Designing an antibody Fv against a type 1 fimbrial protein from Dyella solisilvae

The surface this antibody covers is a patch of strands bearing an arginine, a lysine and a proline, flanked by loops. One loop presents a methionine and a tyrosine, and another is rich in glycine, serine and threonine.

Target sequence: MALDLPGVVRDSLVITSAAIVPRACTTPNVVVRLGKHMQSEFMGEGYTTAAVRFQIDLNNCPAGMTSIAYRIDAATTVLDATQSVVALDGSSSATGVGVQLLDGSGTTSFPLGRAVNFEGYDPHAGGSYSIPLKARYYQTGSSVGVGPANTSMTFTMIYE

Starting design: VH: EVKLVESGPELKKPGETVKISCKASGFTYKYDLTNWVKQAPGKGLKWMGWIYTGNSKLTYADDFKGRFAFSLETSASTAYLQINNLKNEDTATYFCARPGDEDDAMEYWGQGTTLTVSS VL: DIVMTQAPATLSVTPGDRVSLSCRASQSIYDKLYWYQQKSHESPRLLLKYASKLESGIPSRFSGSGSGSDFTLTINSVEPEDVGMYYCQNFHDGLWTFGGGTKLEIK

All structures and effects here come from computation, and none from experiment. Numbering is sequential along each chain. Binder residues are marked VH or VL, and unmarked residues belong to the target. Each variant is made from, and compared with, the best design so far, called the template.

Q: Would VH D103R hurt how the binder sticks to the target?

A: Yes, it is predicted to hurt badly. VH Asp103, in CDR-H3, only grazes Ala50, yet with arginine the complex cannot be modelled reliably. A long, positive side chain may be unwelcome so near Arg53 and Lys134.

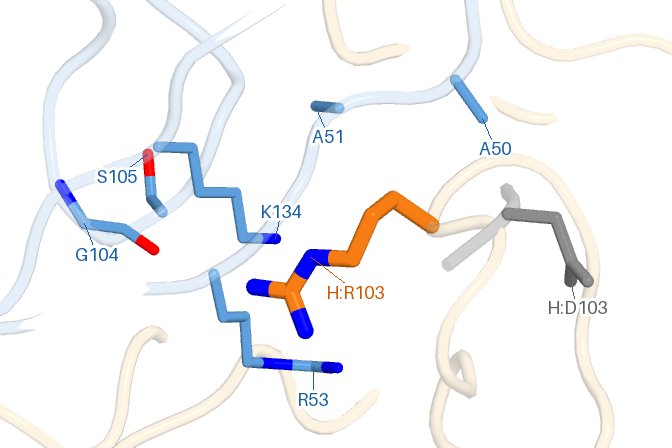
VH D103R, overlaid on the template's pose near Ala50, Arg53 and Lys134, with the old side chain gray, the new one orange and target residues blue. Throughout, dashed lines are the polar contacts of just the one model drawn; some don't hold up in repeat predictions, and the text doesn't count them.

Q: Does VL D31Q undermine what the template already does well?

A: Yes, it undermines predicted binding. VL Asp31, in CDR-L1, rests against Met43 and Tyr47 and hydrogen-bonds to the latter. Glutamine trades these contacts for one with Glu41, and VL Tyr30 loses its hydrogen bond to the Glu45 backbone. VH gains contacts with Lys134, Ala50 and Ala51, but these apparently fail to compensate.

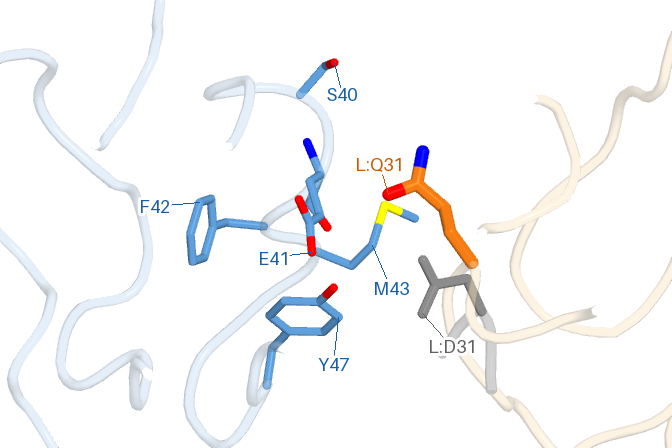
VL D31Q with Glu41, Met43 and Tyr47.

Q: Do VH Y29S, VH D32E and VL G94F together bring about stronger binding?

A: No, predicted binding weakens. In CDR-H1, VH Glu32 keeps the aspartate's salt bridge to Arg53 and also reaches Lys134. In CDR-L3, VL Phe94 lies against Gly106 and Thr107, where glycine made little contact. However, VH Ser29 scarcely reaches Arg53, which the tyrosine ring covered. That loss may outweigh the gains, though the effects cannot be separated.

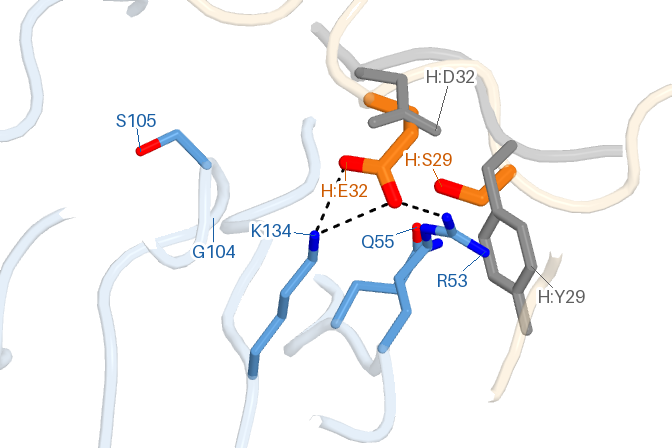
VH D32E and Y29S with Arg53, Gln55 and Lys134.

Q: Is binding lower or higher after VL F91S?

A: Higher, by prediction, and this variant becomes the template. Neither phenylalanine nor serine at this CDR-L3 position makes lasting contact with the target, so the contacts do not explain the gain. A smaller side chain may let neighboring loops settle differently.

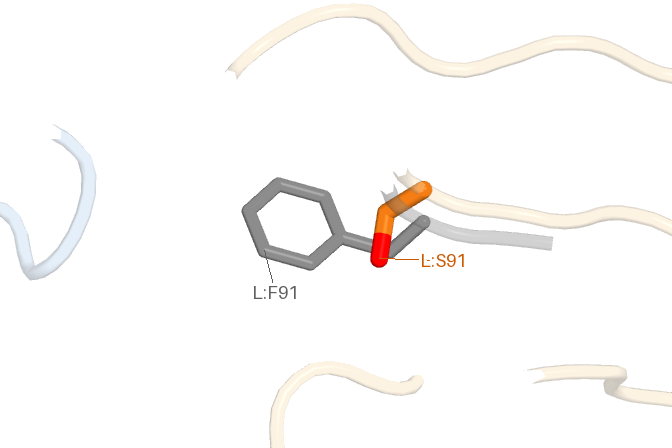
VL F91S, with no target residue close enough to draw.

Q: Would VH Y52R, K57Q and E102Y likely compromise the binder's hold?

A: Yes, severely, as the prediction finds no dependable binding arrangement. In the template's CDR-H2, VH Tyr52 lies against Gly104 and Ser105, while VH Lys57 forms a salt bridge with the target's Asp103 and hydrogen-bonds to Thr107 and Thr108. VH Glu102 only brushes Ala50, Ala51 and Arg53. Losing both the ring and the lysine's charge is a plausible cause, but no substitution is isolated.

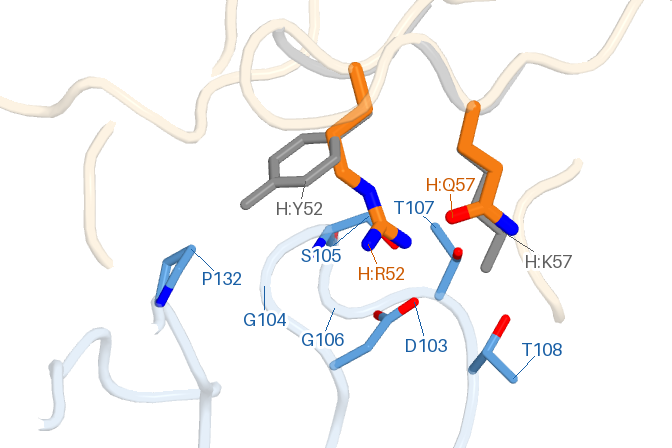
VH Y52R and K57Q, overlaid on the template's pose near the target's Asp103, Gly104, Ser105, Thr107 and Thr108.

Q: Would VL D31S hurt how the binder sticks?

A: Yes, it is predicted to hurt greatly. VL Asp31 meets Met43 and Tyr47, whereas the serine variant has no trustworthy placement on the target. Since both a longer and a shorter neutral side chain fall short, aspartate's reach and charge probably suit the hydrogen bond to Tyr47.

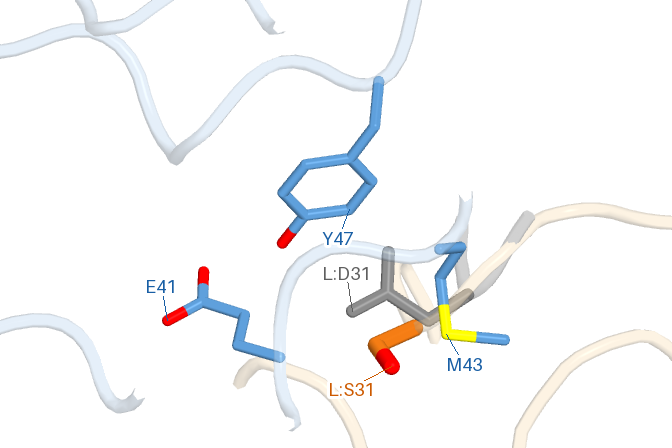
VL D31S with Glu41, Met43 and Tyr47.

Q: Does VL K32L undermine what the template does well?

A: Yes, predicted binding falls sharply. VL Lys32, in CDR-L1, hydrogen-bonds to the Thr48 backbone, and with leucine the binder's position becomes uncertain. Leucine's side chain cannot donate a hydrogen bond, which suggests that lysine's long reach and polar tip matter here.

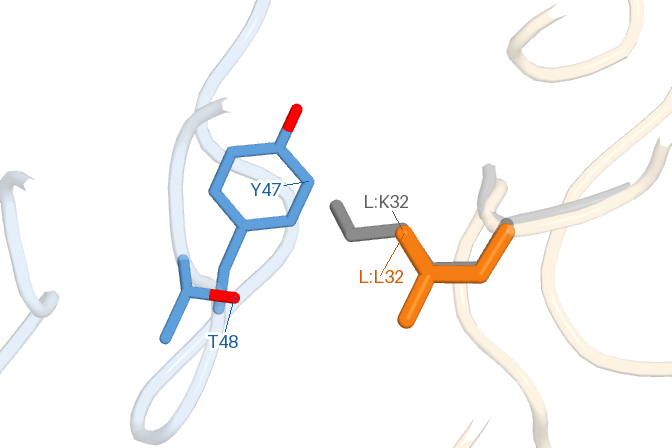
VL K32L, overlaid on the template's pose near Tyr47 and Thr48.

Q: Does VH Y29W bring about stronger binding?

A: No, modelled binding weakens. Tryptophan leans on Arg53 just as VH Tyr29 does, so the contacts offer no clear explanation. Aromatic rings generally pair well with arginine, but the larger one may fit less comfortably here.

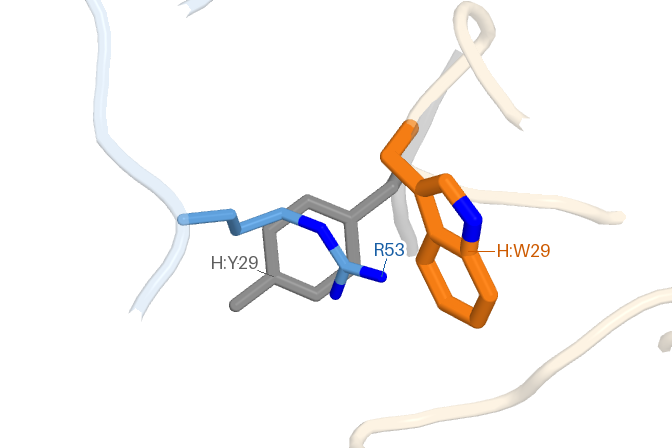
VH Y29W with Arg53.

Q: Is binding lower or higher after VH Y52F, S56G and E102I?

A: Higher in the prediction, and all three carry into the new template. VH Phe52 keeps the tyrosine's contacts with Gly104 and Ser105 and adds Pro132, while VH Trp50 now touches Ser105. VH position 56 stays clear of the target, and VH Ile102 skims Ala50, Ala51 and Arg53 as the glutamate did. Dropping the hydroxyl may let the ring settle against the nonpolar proline, but the credit belongs to the set.

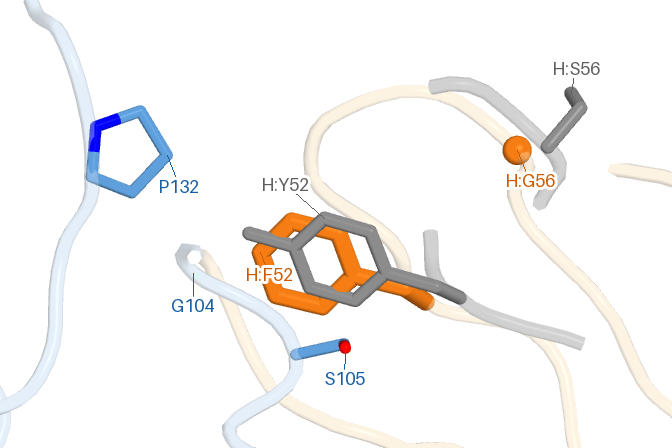
VH Y52F and S56G with Gly104, Ser105 and Pro132.

Q: Would VH L33F likely compromise the binder's hold?

A: Yes, the computed hold is much weaker. Phenylalanine touches Ser105 as leucine does, and VH Tyr31 gains contact with Ser130. However, neighboring VH Asp32 loses the salt bridge it makes to Lys134 in this template. The bulkier ring may push CDR-H1 out of register.

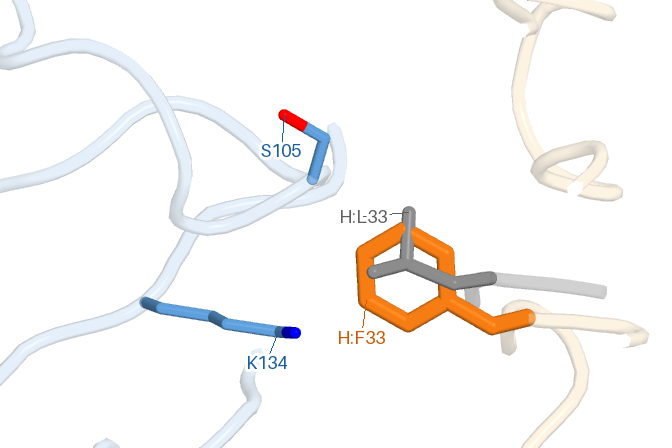
VH L33F with Ser105 and Lys134.

Q: Would VL Y30V hurt how the binder sticks?

A: Yes, the predicted loss is large. VL Tyr30 lies along Met43, Gly46 and Tyr47 and hydrogen-bonds to the Glu45 backbone. Valine still touches Met43 and Tyr47 but loses the rest, and VH Trp50 slips off Ser105. This loop seems to need both tyrosine's broad ring and its hydroxyl.

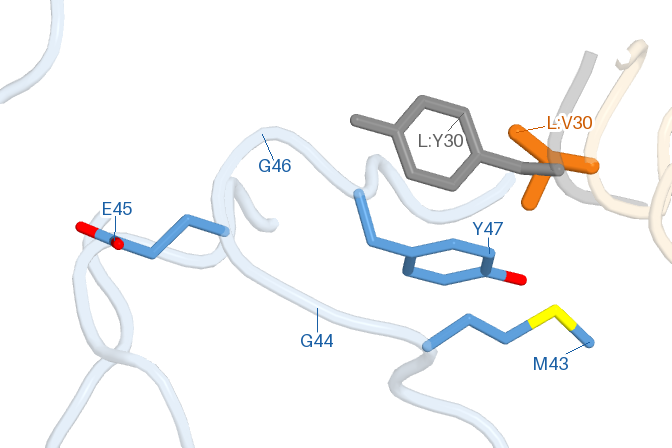
VL Y30V with Met43, Glu45, Gly46 and Tyr47.

Q: Do VH Y29F, VH I102F and VL K32Y undermine what the template does well?

A: Yes, heavily, with no credible complex predicted. The substitutions remove a hydroxyl from the ring on Arg53, add bulk beside Ala50 and Ala51, and replace the lysine that bonds to the Thr48 backbone. The last is a reasonable suspect, given VL K32L, but the others may contribute.

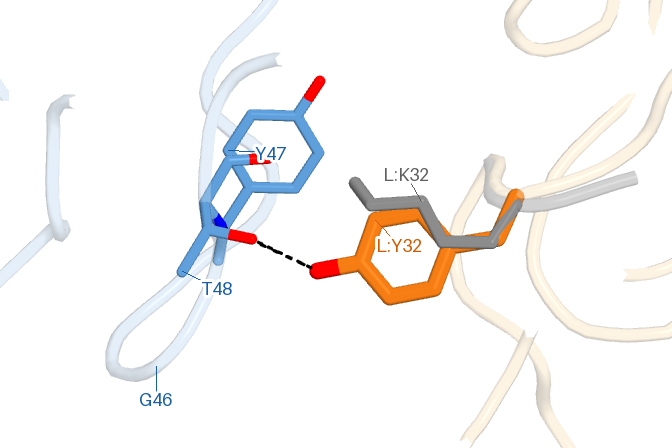
VL K32Y with Gly46, Tyr47 and Thr48.

Q: Does VL L33V bring about stronger binding?

A: Yes, stronger binding is predicted, and the template now includes it. Neither leucine nor valine has a stable contact with the target, so any reason is indirect. The smaller side chain may adjust how CDR-L1 presents VL Tyr30, Asp31 and Lys32.

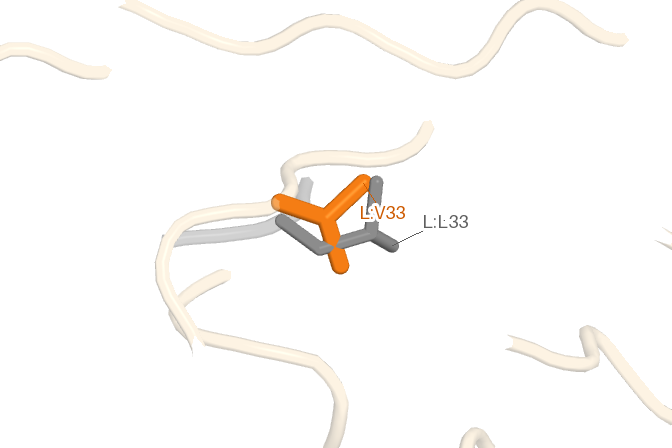
VL L33V, with no target residue near enough to show.

Q: Is binding lower or higher after VH D101T?

A: Lower, according to the model. VH Asp101, in CDR-H3, hydrogen-bonds through its backbone to Arg53, while threonine keeps no consistent contact. A backbone bond can still depend on the side chain: branched threonine may alter the loop's shape, and it also removes a negative charge near the arginine.

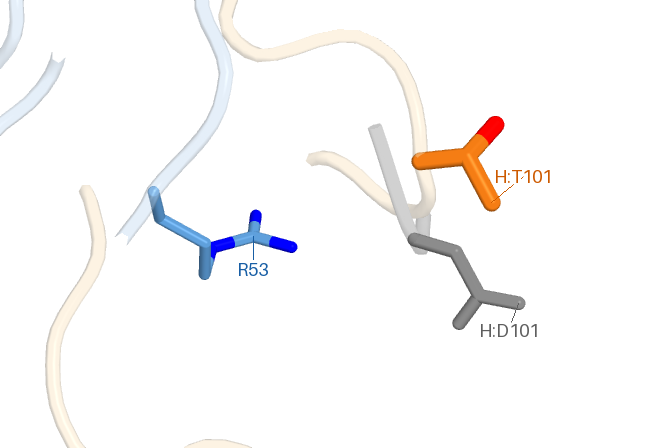
VH D101T with Arg53.

Q: Would VH Y31R, D32T and I102M likely compromise the binder's hold?

A: Yes, the predicted hold loosens greatly. VH Arg31 keeps the tyrosine's contact with Pro132 and adds hydrogen bonding to Ser130, while VH Met102 remains peripheral. VH Thr32, however, gives up the aspartate's salt bridges to Arg53 and Lys134. VH Asp101 gains a salt bridge to Arg53, but VH Gly100 loses its backbone bond there and VH Trp50 leaves Ser105. Swapping away an acid and adding a base probably suits this positive patch poorly, though no single cause is established.

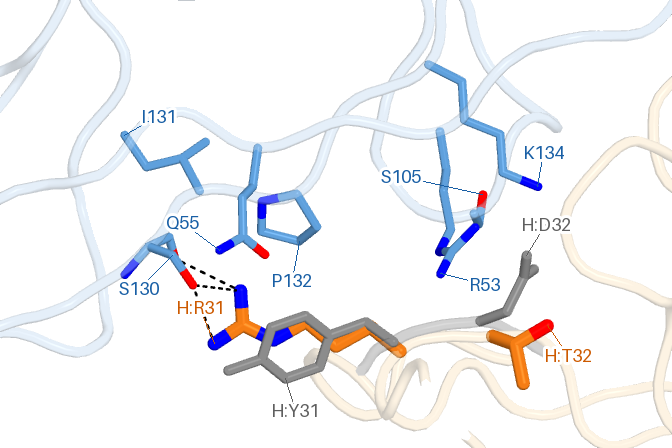
VH Y31R and D32T with Arg53, Ser130, Pro132 and Lys134.

Q: Would VH D103M, VL K32I and VL W96T hurt how the binder sticks?

A: Yes, they are predicted to hurt badly, leaving the binding arrangement unresolved. In the template, VH Asp103 grazes Ala50 and Arg53, VL Lys32 bonds to the Thr48 backbone, and VL Trp96 rests on Thr107. Earlier substitutions at the first two positions were each damaging alone, so this variant says little about the tryptophan.

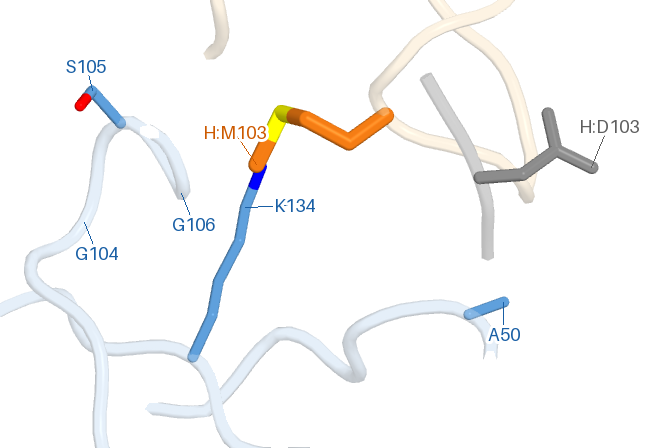
VH D103M, overlaid on the template's pose near Ala50, Ser105 and Lys134.

Q: Do VH Y29F, D32N and F52Y undermine what the template does well?

A: Yes, predicted binding drops steeply. VH Phe29 still lies against Arg53. VH Asn32 hydrogen-bonds to that arginine but, being neutral, cannot keep the salt bridges to it and Lys134. Restoring VH Tyr52 comes with the loss of its Pro132 contact and of the contact between VH Trp50 and Ser105. Both the missing charge and the returning hydroxyl could contribute.

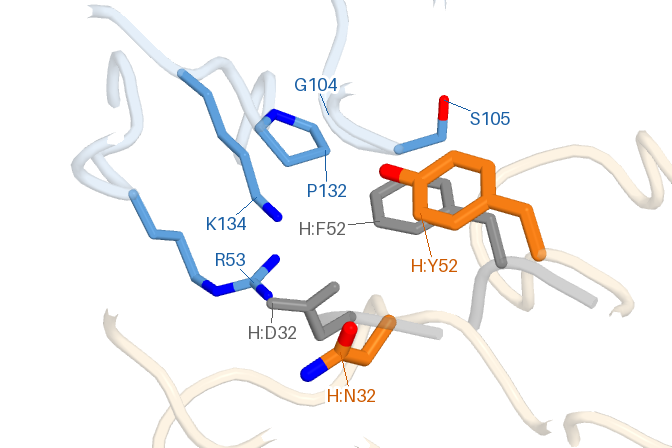
VH F52Y and D32N with Arg53, Ser105, Pro132 and Lys134.

The best design overall carries VH Y52F, S56G and E102I with VL F91S and L33V. It is predicted to bind far better than the starting design, and its interface is modelled with confidence.

Final design: VH: EVKLVESGPELKKPGETVKISCKASGFTYKYDLTNWVKQAPGKGLKWMGWIFTGNGKLTYADDFKGRFAFSLETSASTAYLQINNLKNEDTATYFCARPGDIDDAMEYWGQGTTLTVSS VL: DIVMTQAPATLSVTPGDRVSLSCRASQSIYDKVYWYQQKSHESPRLLLKYASKLESGIPSRFSGSGSGSDFTLTINSVEPEDVGMYYCQNSHDGLWTFGGGTKLEIK

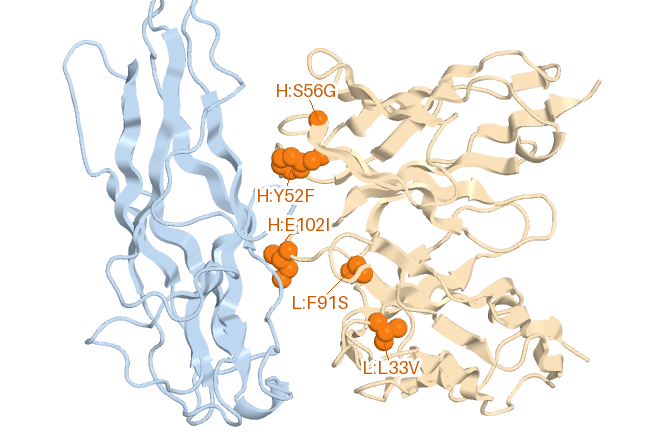
The whole final complex, with the target pale blue, the binder pale orange and side chains that differ from the start as orange spheres.

What the predictions favor at Arg53 and Lys134 is an acidic partner, supplied by VH Asp32. Around it they favor tyrosine at VH 29, backbone hydrogen bonds from VH Gly100 and Asp101, and aspartate at VH 103. On the loop from Met43 to Thr48, they favor VL Tyr30, Asp31 and Lys32, which combine close packing with well-placed hydrogen bonds.

Around Gly104, Ser105, Thr107 and Pro132, the preferred design uses nonpolar and aromatic side chains: VH Tyr31, Leu33, Trp50 and Phe52, and VL Trp96. VH Lys57 complements the target's Asp103. Of these, only VH Leu33 is varied alone, so the evidence for the others is less direct.

The predictions argue against adding positive charge or removing acids near Arg53, enlarging VH 29 or 33, and replacing the polar contacts of CDR-L1. They favor keeping those contacts intact while using smaller side chains at VL 33 and 91, which make no lasting contact with the target.